The target is Gar1, a component of the H/ACA RNA-protein complex, from Thermoplasmata.

Target sequence: MELLGIVEGITSEGHALVRCASVPELGSAVFDKDRNRIGSVKRILGPVDEPYASVSGEGVSGSLKGAKVYSGQGGNNGRNRGKGRKH

Starting binder: SLKEMYKKYGKKKSARIGNFRVVRTLDENGNPGHSLLYQEGDILAELVLYPSDSRETKEEKIRNFIKMLREKYGIKNISDSVIERILEKIEQ

The predicted pose of the binder on its target:
């Protein structure tokens, strides 16, 4: 996991607006510091030198304001595979 | 990648009009657009405006957004003149 940024606030529509150091990757899974899934990056906002990620998902709540959030490697859900069978 | 597209598209700085900000956006399907952000204290609200929206549709969306800010948050000091200023920034 890499630092995505700091949650500036939660919009009235329930999205976390995350101030990022660099342009985030759309579709990235977003996690809190304890690896709980918050949601994913649905939109990029602002100029490239002041970018924001708009994060949507069931894990978005007002308690995230001011918190660091992290991106995972895109599209990998962690438990996408079953157990190895023979190896 | 969409990130690389945004690096070229998103060079224009945001504009402030009172407590509103007009920012460029890119969604997960690669559609460029603008967002109108309103921020005052603990209030943070967003309206997404698409290039496919006519000017009239954008104006109506902005009016409804202001109505929502007034009704939901009790905000009183938003002049109707901000609507034209917002539209001008989107069109630049």
């Amino acid at each position: 996991m890499e630092l995505l940024g700091i949650v500036e606030g939660i919009t009235s529509e329930g999205h976390a607006l995350v101030r990022c150091a660099s342009v985030p990757e759309l579709g990235s899974a977003v996690f809190d510091k304890d690896r709980n899934r918050i949601g994913s990056v649905k939109r990029i906002l602002g100029p490239v030198d002041e970018p924001y990620a708009s994060v949507s998902g069931e894990g978005v709540s007002g308690s995230l304001k001011g918190a660091k959030v992290y991106s995972g490697q895109g599209g990998n859900n962690g438990r996408n595979r079953g157990k190895g069978r023979k190896h | 990648s969409l990130k690389e597209m945004y690096k070229k598209y998103g060079k224009k700085k945001s504009a402030r009009i009172g407590n509103f900000r007009v920012v460029r956006t890119l969604d997960e399907n690669g559609n460029p657009g603008h967002s109108l952000l309103y921020q005052e204290g603990d209030i943070l609200a967003e309206l997404v405006l698409y290039p496919s929206d006519s000017r009239e549709t954008k104006e109506e969306k902005i009016r409804n957004f202001i109505k929502m800010l007034r009704e939901k948050y009790g905000i009183k000091n938003i002049s109707d003149s901000v609507i034209e200023r917002i539209l001008e920034k989107i069109e630049q």

Every structure and binding effect described here is computed, and none is measured.

If the binder carries R70K in its second helix, is it predicted to hold the target more firmly? No, about as firmly as before. Neither Arg70 nor Lys70 keeps any lasting contact with the target, and the swap conserves the positive charge. The starting design remains the current lead.

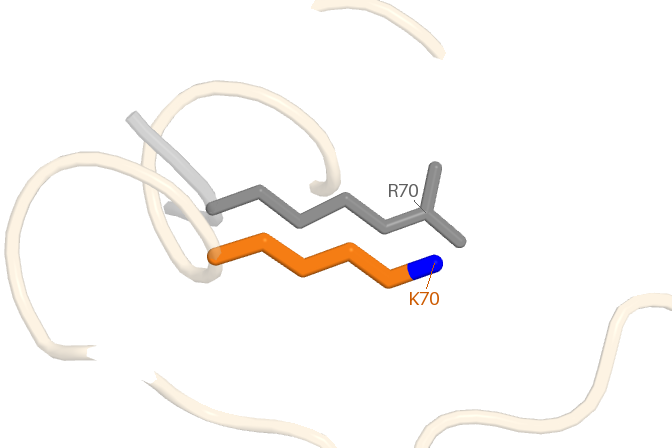
The R70K swap has no target residue near enough to draw; in these close-ups the old side chain is gray, the new one orange and target residues blue. The close-ups each come from a single predicted structure, whose polar contacts are dashed; the text counts only contacts that most of the models share.

What is the predicted effect of the loop swap S14P on binding? Neutral. The binder's Ser14 only grazes the target's Pro47, whereas proline rests against it. The added nonpolar contact brings no evident gain, and the swap is not kept.

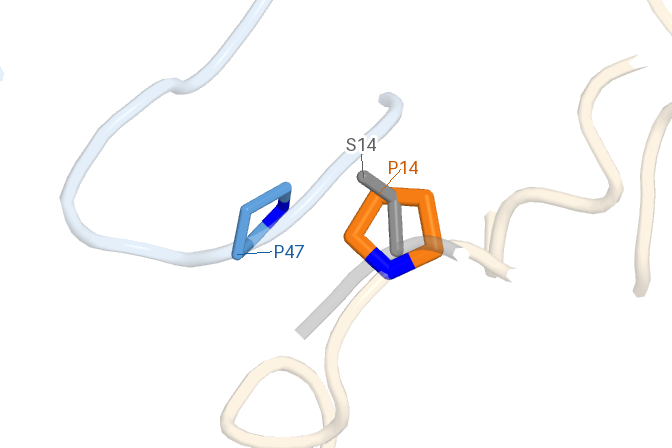
S14P is shown with the target's Pro47.

Is modelled binding preserved, improved or reduced following K7L in the first helix? Improved. The binder's Lys7 brushes the target's Val23 and Val48, while leucine brushes just Val48. An uncharged side chain may suit these greasy neighbours better, though the contacts themselves do not explain the gain. This mutant becomes the current lead.

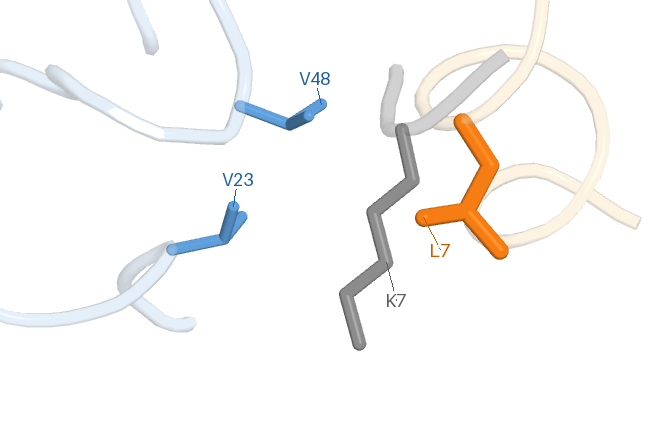
K7L is shown with the target's Val23 and Val48.

Is predicted binding enhanced by L26Y in the binder's second strand? No, it is greatly diminished. The binder's Leu26 nestles against the target's own Leu26 and shares a backbone hydrogen bond with the target's Ile44. Tyrosine keeps the bond but loses the leucine contact, and gains along the first helix do not compensate. The spot seems to suit a branched aliphatic side chain.

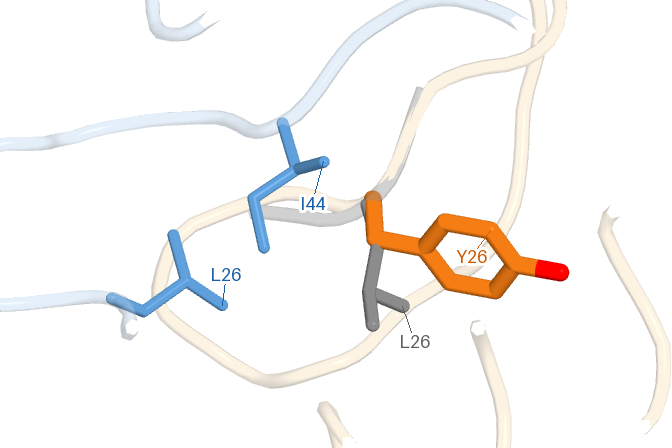
L26Y is shown with the target's Leu26 and Ile44.

Does D27F, one step along that strand, make for a weaker binder in the prediction? Yes, a much weaker one. Both Asp27 and phenylalanine lie against the target's Arg43, but in the mutant the binder's Val23 loses touch with the target's Leu45. A bulky ring may fit poorly where a small acid sits beside a positive charge. The swap is dropped.

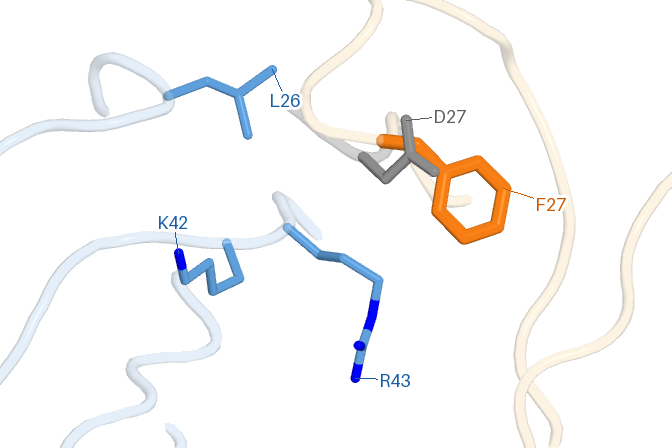
D27F is shown with the target's Leu26, Lys42 and Arg43.

Does computed binding get worse or better with E46H in the fourth strand? Much worse, most likely. The binder's Glu46 touches the target's Thr11 and forms a salt bridge with its Arg43. Histidine keeps Thr11 and reaches Leu45 but gives up the bridge, and the contact between the two chains' Leu26 residues also goes. The negative charge probably matters more than the added contact.

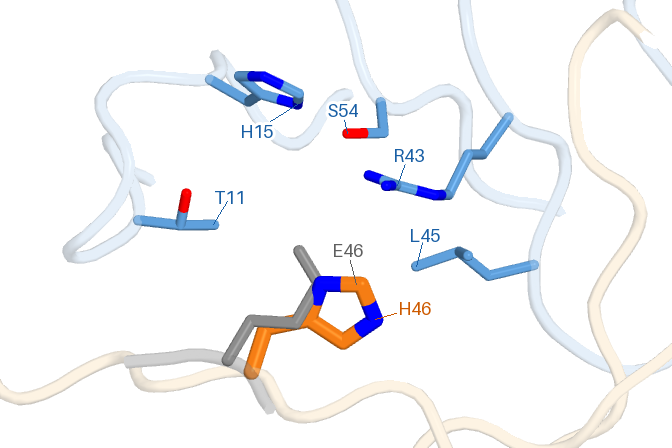
E46H is shown with the target's Thr11, His15, Arg43, Leu45 and Ser54.

Would D27H give the binder a firmer predicted hold? No, a far looser one. Histidine lies along the target's Arg43 just as aspartate does, so the contacts say little about why. Since a polar ring fares as poorly as a greasy one, the trouble may be extra size, lost charge or both. The current lead keeps Asp27.

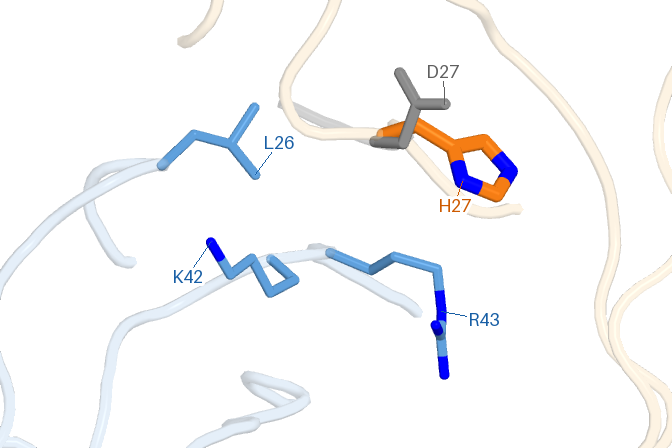
D27H is shown with the target's Leu26, Lys42 and Arg43.

What is the predicted effect of Y6M in the first helix together with S35W in the third strand? Strongly negative. In the current lead, Tyr6 sits among the target's Val23, Ile44 and Val48 and hydrogen-bonds to the Gly46 backbone, while Ser35 skims the target's Arg43 and Leu45. The mutant cannot be placed reliably on the target, so its contacts are unknown. Removing the tyrosine or crowding in a tryptophan could each be responsible.

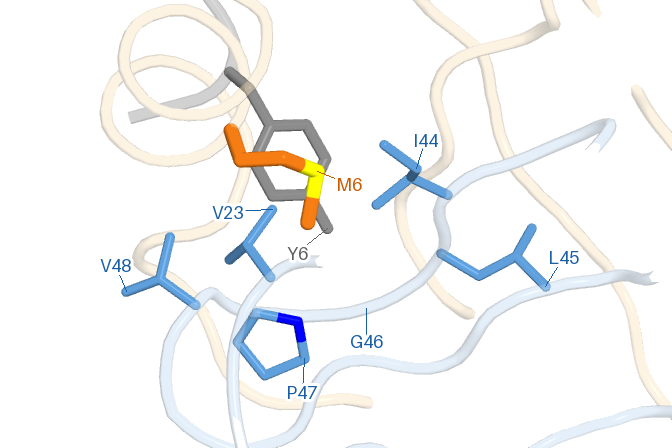
Y6M is shown with the target's Val23, Ile44, Leu45, Gly46, Pro47 and Val48.

Is modelled binding preserved, improved or reduced when D27E is paired with the loop swap D42E? Sharply reduced. The binder's Glu27 gains a salt bridge with the target's Arg43, and its Glu42 retains the one Asp42 makes with the target's Lys65. These contacts do not account for the loss, and neither swap can be blamed alone. Still, every replacement for Asp27 so far is larger, which suggests that space there is limited.

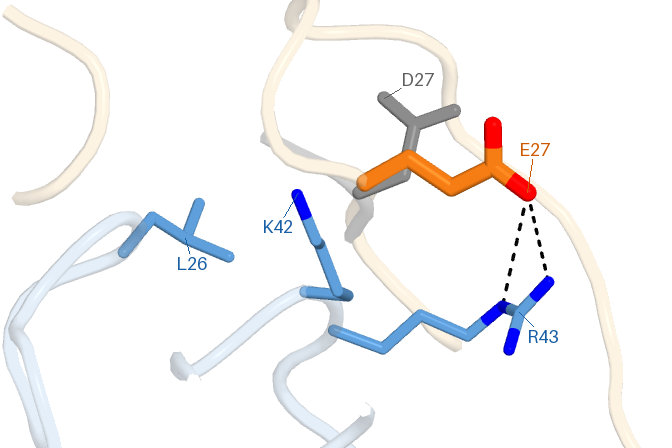
D27E is shown with the target's Leu26, Lys42 and Arg43.

Does E28F, in the loop after the second strand, enhance predicted binding? No, it diminishes it. The binder's Glu28 holds the target's Lys42 through a backbone hydrogen bond, side-chain contact and a salt bridge. Phenylalanine spreads onto the target's Leu26 and Gly27 and keeps all but the bridge. Broader contact apparently falls short of replacing the charge pair, and Glu28 stays.

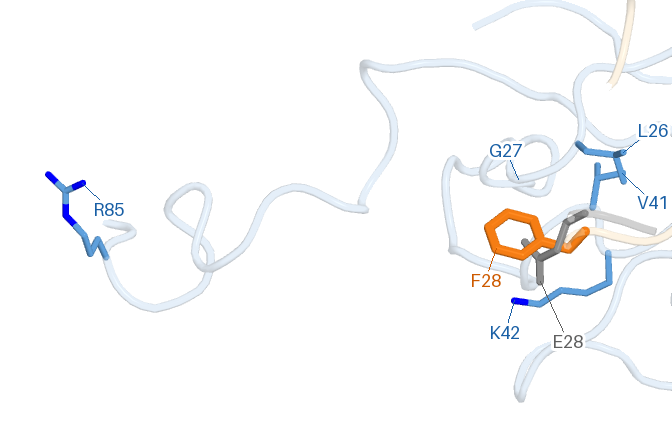
E28F is shown with the target's Leu26, Gly27, Val41, Lys42 and Arg85.

Is the loop mutant P51A expected to be a weaker binder? Not weaker; stronger, in fact. Neither residue is in regular contact with the target. Elsewhere, the binder's Lys3 meets the target's Glu25, and its Thr25 and Ser35 gain hydrogen bonds to the target's Ile44 backbone and Arg43, respectively, while its Glu46 leaves the target's Thr11. Removing a rigid proline may let the binder settle differently. P51A joins K7L in the current lead.

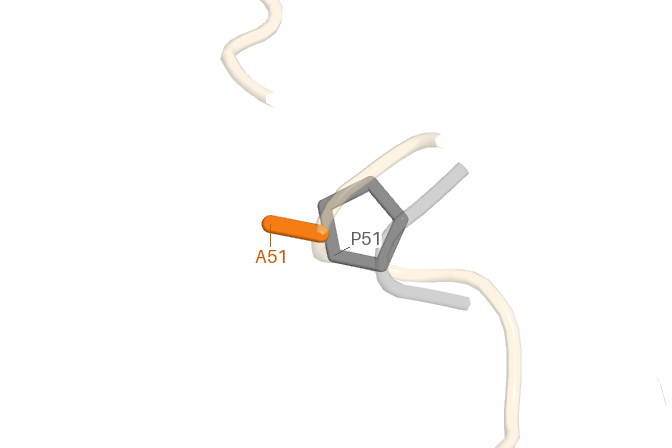
P51A is shown with no target residue close enough to draw.

Does predicted binding get worse or better with R24Y and L26G, both in the second strand? Far worse, most likely. The binder's positions 24 and 26 keep their backbone hydrogen bonds to the target's Gly46 and Ile44, but glycine has no side chain to meet the target's Leu26. This echoes L26Y and suggests that backbone pairing alone is not enough, although R24Y may contribute. Neither swap is kept.

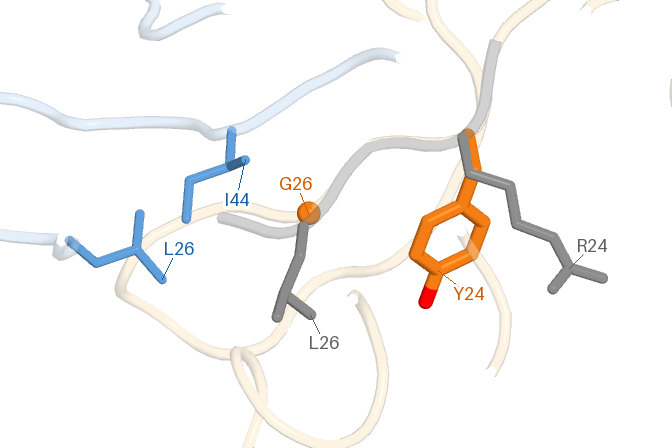
L26G and R24Y are shown with the target's Leu26 and Ile44.

With Y38F in the third strand and I66L in the second helix, would the modelled binder hold on more firmly? Yes, more firmly. Neither position engages the target before or after. The binder's Ser14 now rests against the target's Pro47 and its Ser35 slips off the target's Leu45, which hardly explains the gain. The benefit may come through the binder's own fold, and cannot be assigned to either swap. Both enter the current lead.

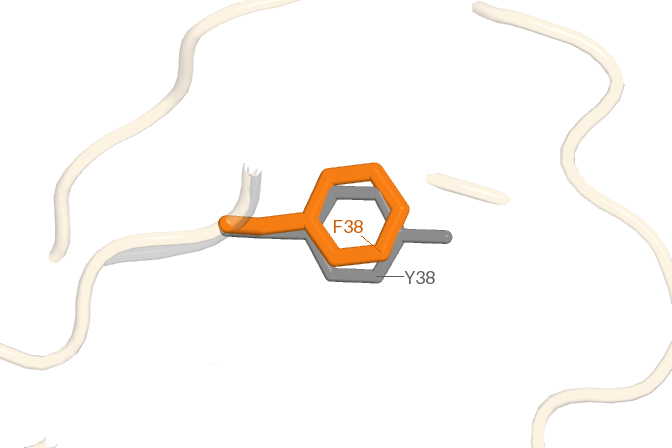
Y38F is shown with no target residue close enough to draw.

What does L37N in the third strand do to predicted binding? Nothing much. The binder's Leu37 leans on the target's Leu45, whereas asparagine only grazes Leu45 and Leu17. The binder also loses a salt bridge from Arg21 to the target's Glu8 and the hydrogen bond from Ser35 to the target's Arg43. These contacts appear to be dispensable here, but the current lead keeps its leucine.

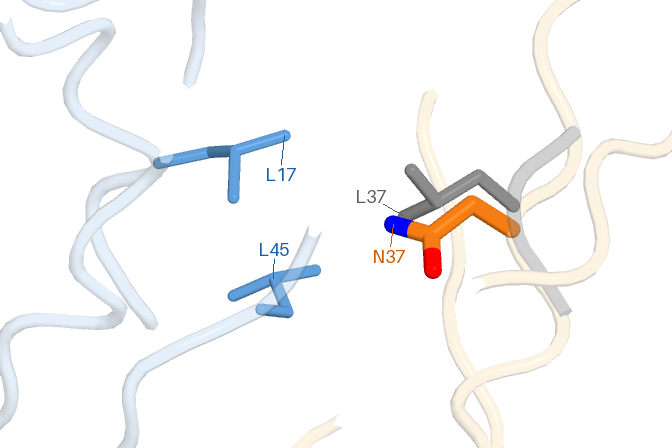
L37N is shown with the target's Leu17 and Leu45.

Is computed binding preserved, improved or reduced by L37F together with L44H in the fourth strand? Greatly reduced. The binder's Phe37 keeps the target's Leu45 and adds Leu17. Its Leu44 covers the target's Gly9, Thr11 and Leu17, but histidine retains only Gly9 and the backbone hydrogen bond to Ser12. A polar ring on this largely nonpolar patch is a plausible cause, though crowding by Phe37 cannot be excluded.

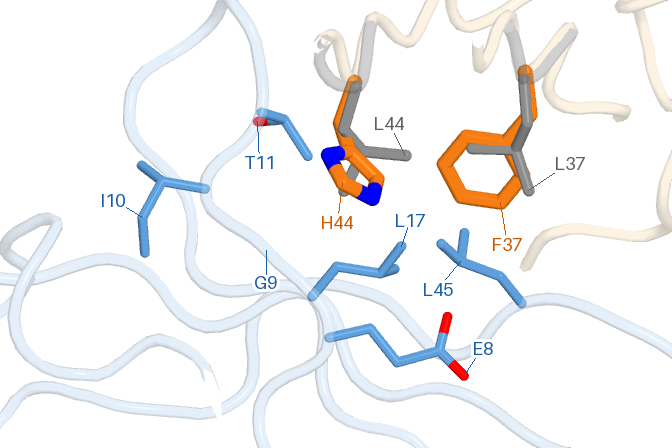
L44H and L37F are shown with the target's Glu8, Gly9, Ile10, Thr11, Leu17 and Leu45.

Is predicted binding enhanced by A45F, also in the fourth strand? No, it is heavily diminished. The binder's Ala45 just skims the target's Ser12. Phenylalanine presses against it, while the binder's Leu44 loses the target's Gly9 and the binder's Val48 loses the target's Arg43. The large ring may be nudging the strand out of place, and Ala45 stays.

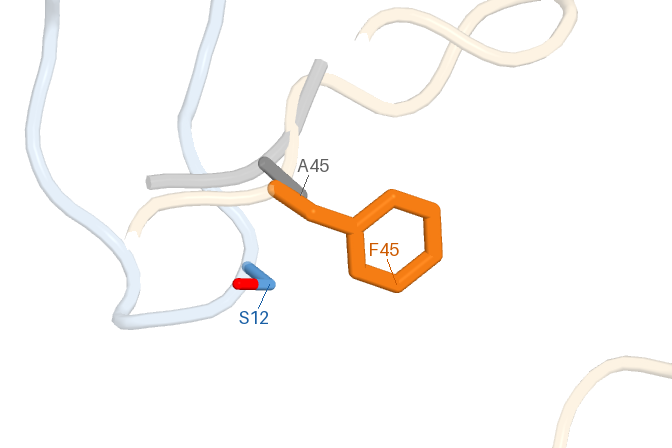
A45F is shown with the target's Ser12.

Do Y6K and G10A, both in the first helix, make a weaker binder in the prediction? Yes, far weaker. Of the Tyr6 contacts, which now include the target's Leu45, lysine keeps only the target's Val23. Ala10 touches the target's Val48 but loses glycine's backbone hydrogen bond to it, and the binder's Leu2 and Lys3 lose contacts too. The helix seems to lose its seating, through either swap or both.

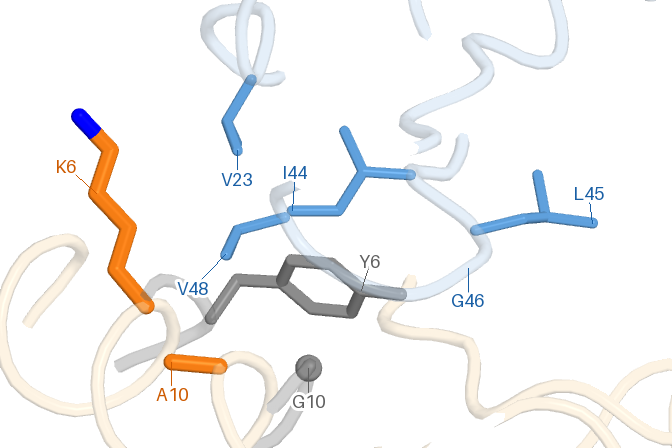
Y6K and G10A are shown with the target's Val23, Ile44, Leu45, Gly46 and Val48.

Does modelled binding get worse or better with Y6L alone? Much worse, most likely. Leucine reaches the target's Val23 and Ile44 but misses Leu45 and Val48, and it has no hydroxyl to offer the Gly46 backbone. The binder's Lys3 also loses contact with the target's Val23 and Glu25. Greasiness alone seems insufficient: methionine, lysine and leucine all lack tyrosine's ring and hydroxyl. The current lead keeps Tyr6.

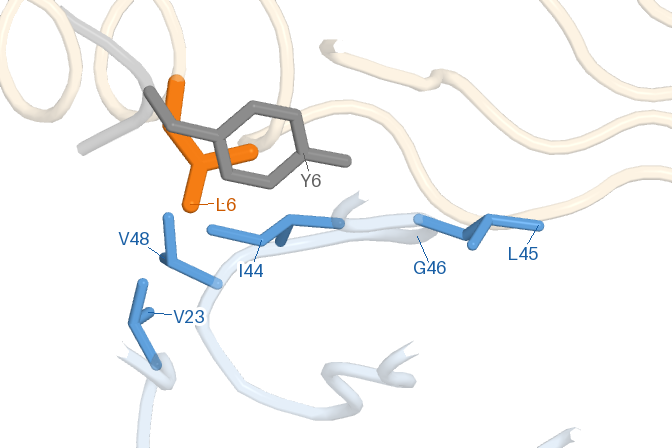
Y6L is shown with the target's Val23, Ile44, Leu45, Gly46 and Val48.

Would L26D and S35D together give a firmer predicted hold? No, a far looser one. The mutant has no dependable modelled position on the target. Aspartate would put a charge where the binder's Leu26 meets the target's leucine, and another in place of Ser35, which hydrogen-bonds to the target's Arg43. The first change fits the poor showing of other replacements for Leu26, but the two effects cannot be separated.

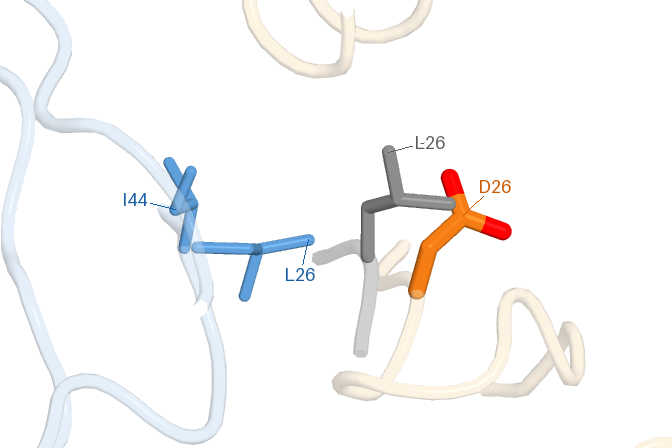
L26D is shown with the target's Leu26 and Ile44.

The best design overall carries K7L, Y38F, P51A and I66L. It is predicted to bind far better than the starting design, and its interface is modelled with confidence.

Final binder: SLKEMYLKYGKKKSARIGNFRVVRTLDENGNPGHSLLFQEGDILAELVLYASDSRETKEEKIRNFLKMLREKYGIKNISDSVIERILEKIEQ

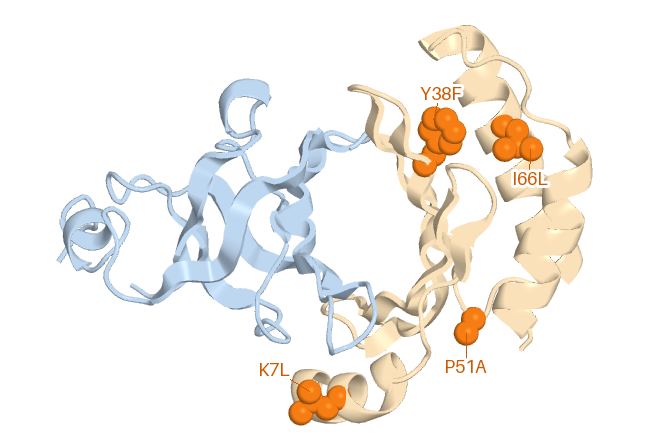
The final complex shows the target in pale blue and the binder in pale orange, with side chains that differ from the start as orange spheres.

The predictions favor a binder that pairs its backbone with the target's stretch from Lys42 to Gly46, here through binder residues 24, 26 and 28, with further backbone bonds from Gly10 to the target's Val48 and from Leu44 to the target's Ser12. Among side chains, they favor tyrosine at binder position 6, within the target's Val23, Ile44, Leu45 and Val48, and leucine at 26 against the target's Leu26. Leucine at 44 also appears to suit the patch around the target's Leu17, though it is only tested in a double mutant.

For the target's positive charges, the predictions favor acids: the binder's Glu28 for Lys42, and Glu46 and the short Asp27 for Arg43. The binder's Asp42 and Lys13 add salt bridges to the target's Lys65 and Asp49. Position 45 is best kept small, while 14, 37 and 70 tolerate the swaps tried there singly.

The things to avoid are trading those acids for rings, adding bulk at 27 or 45, and replacing Tyr6 or Leu26, even when a new contact appears. The predicted gains come instead from leucine at the edge of the interface at position 7 and from modest swaps away from the target, with the central contacts left in place.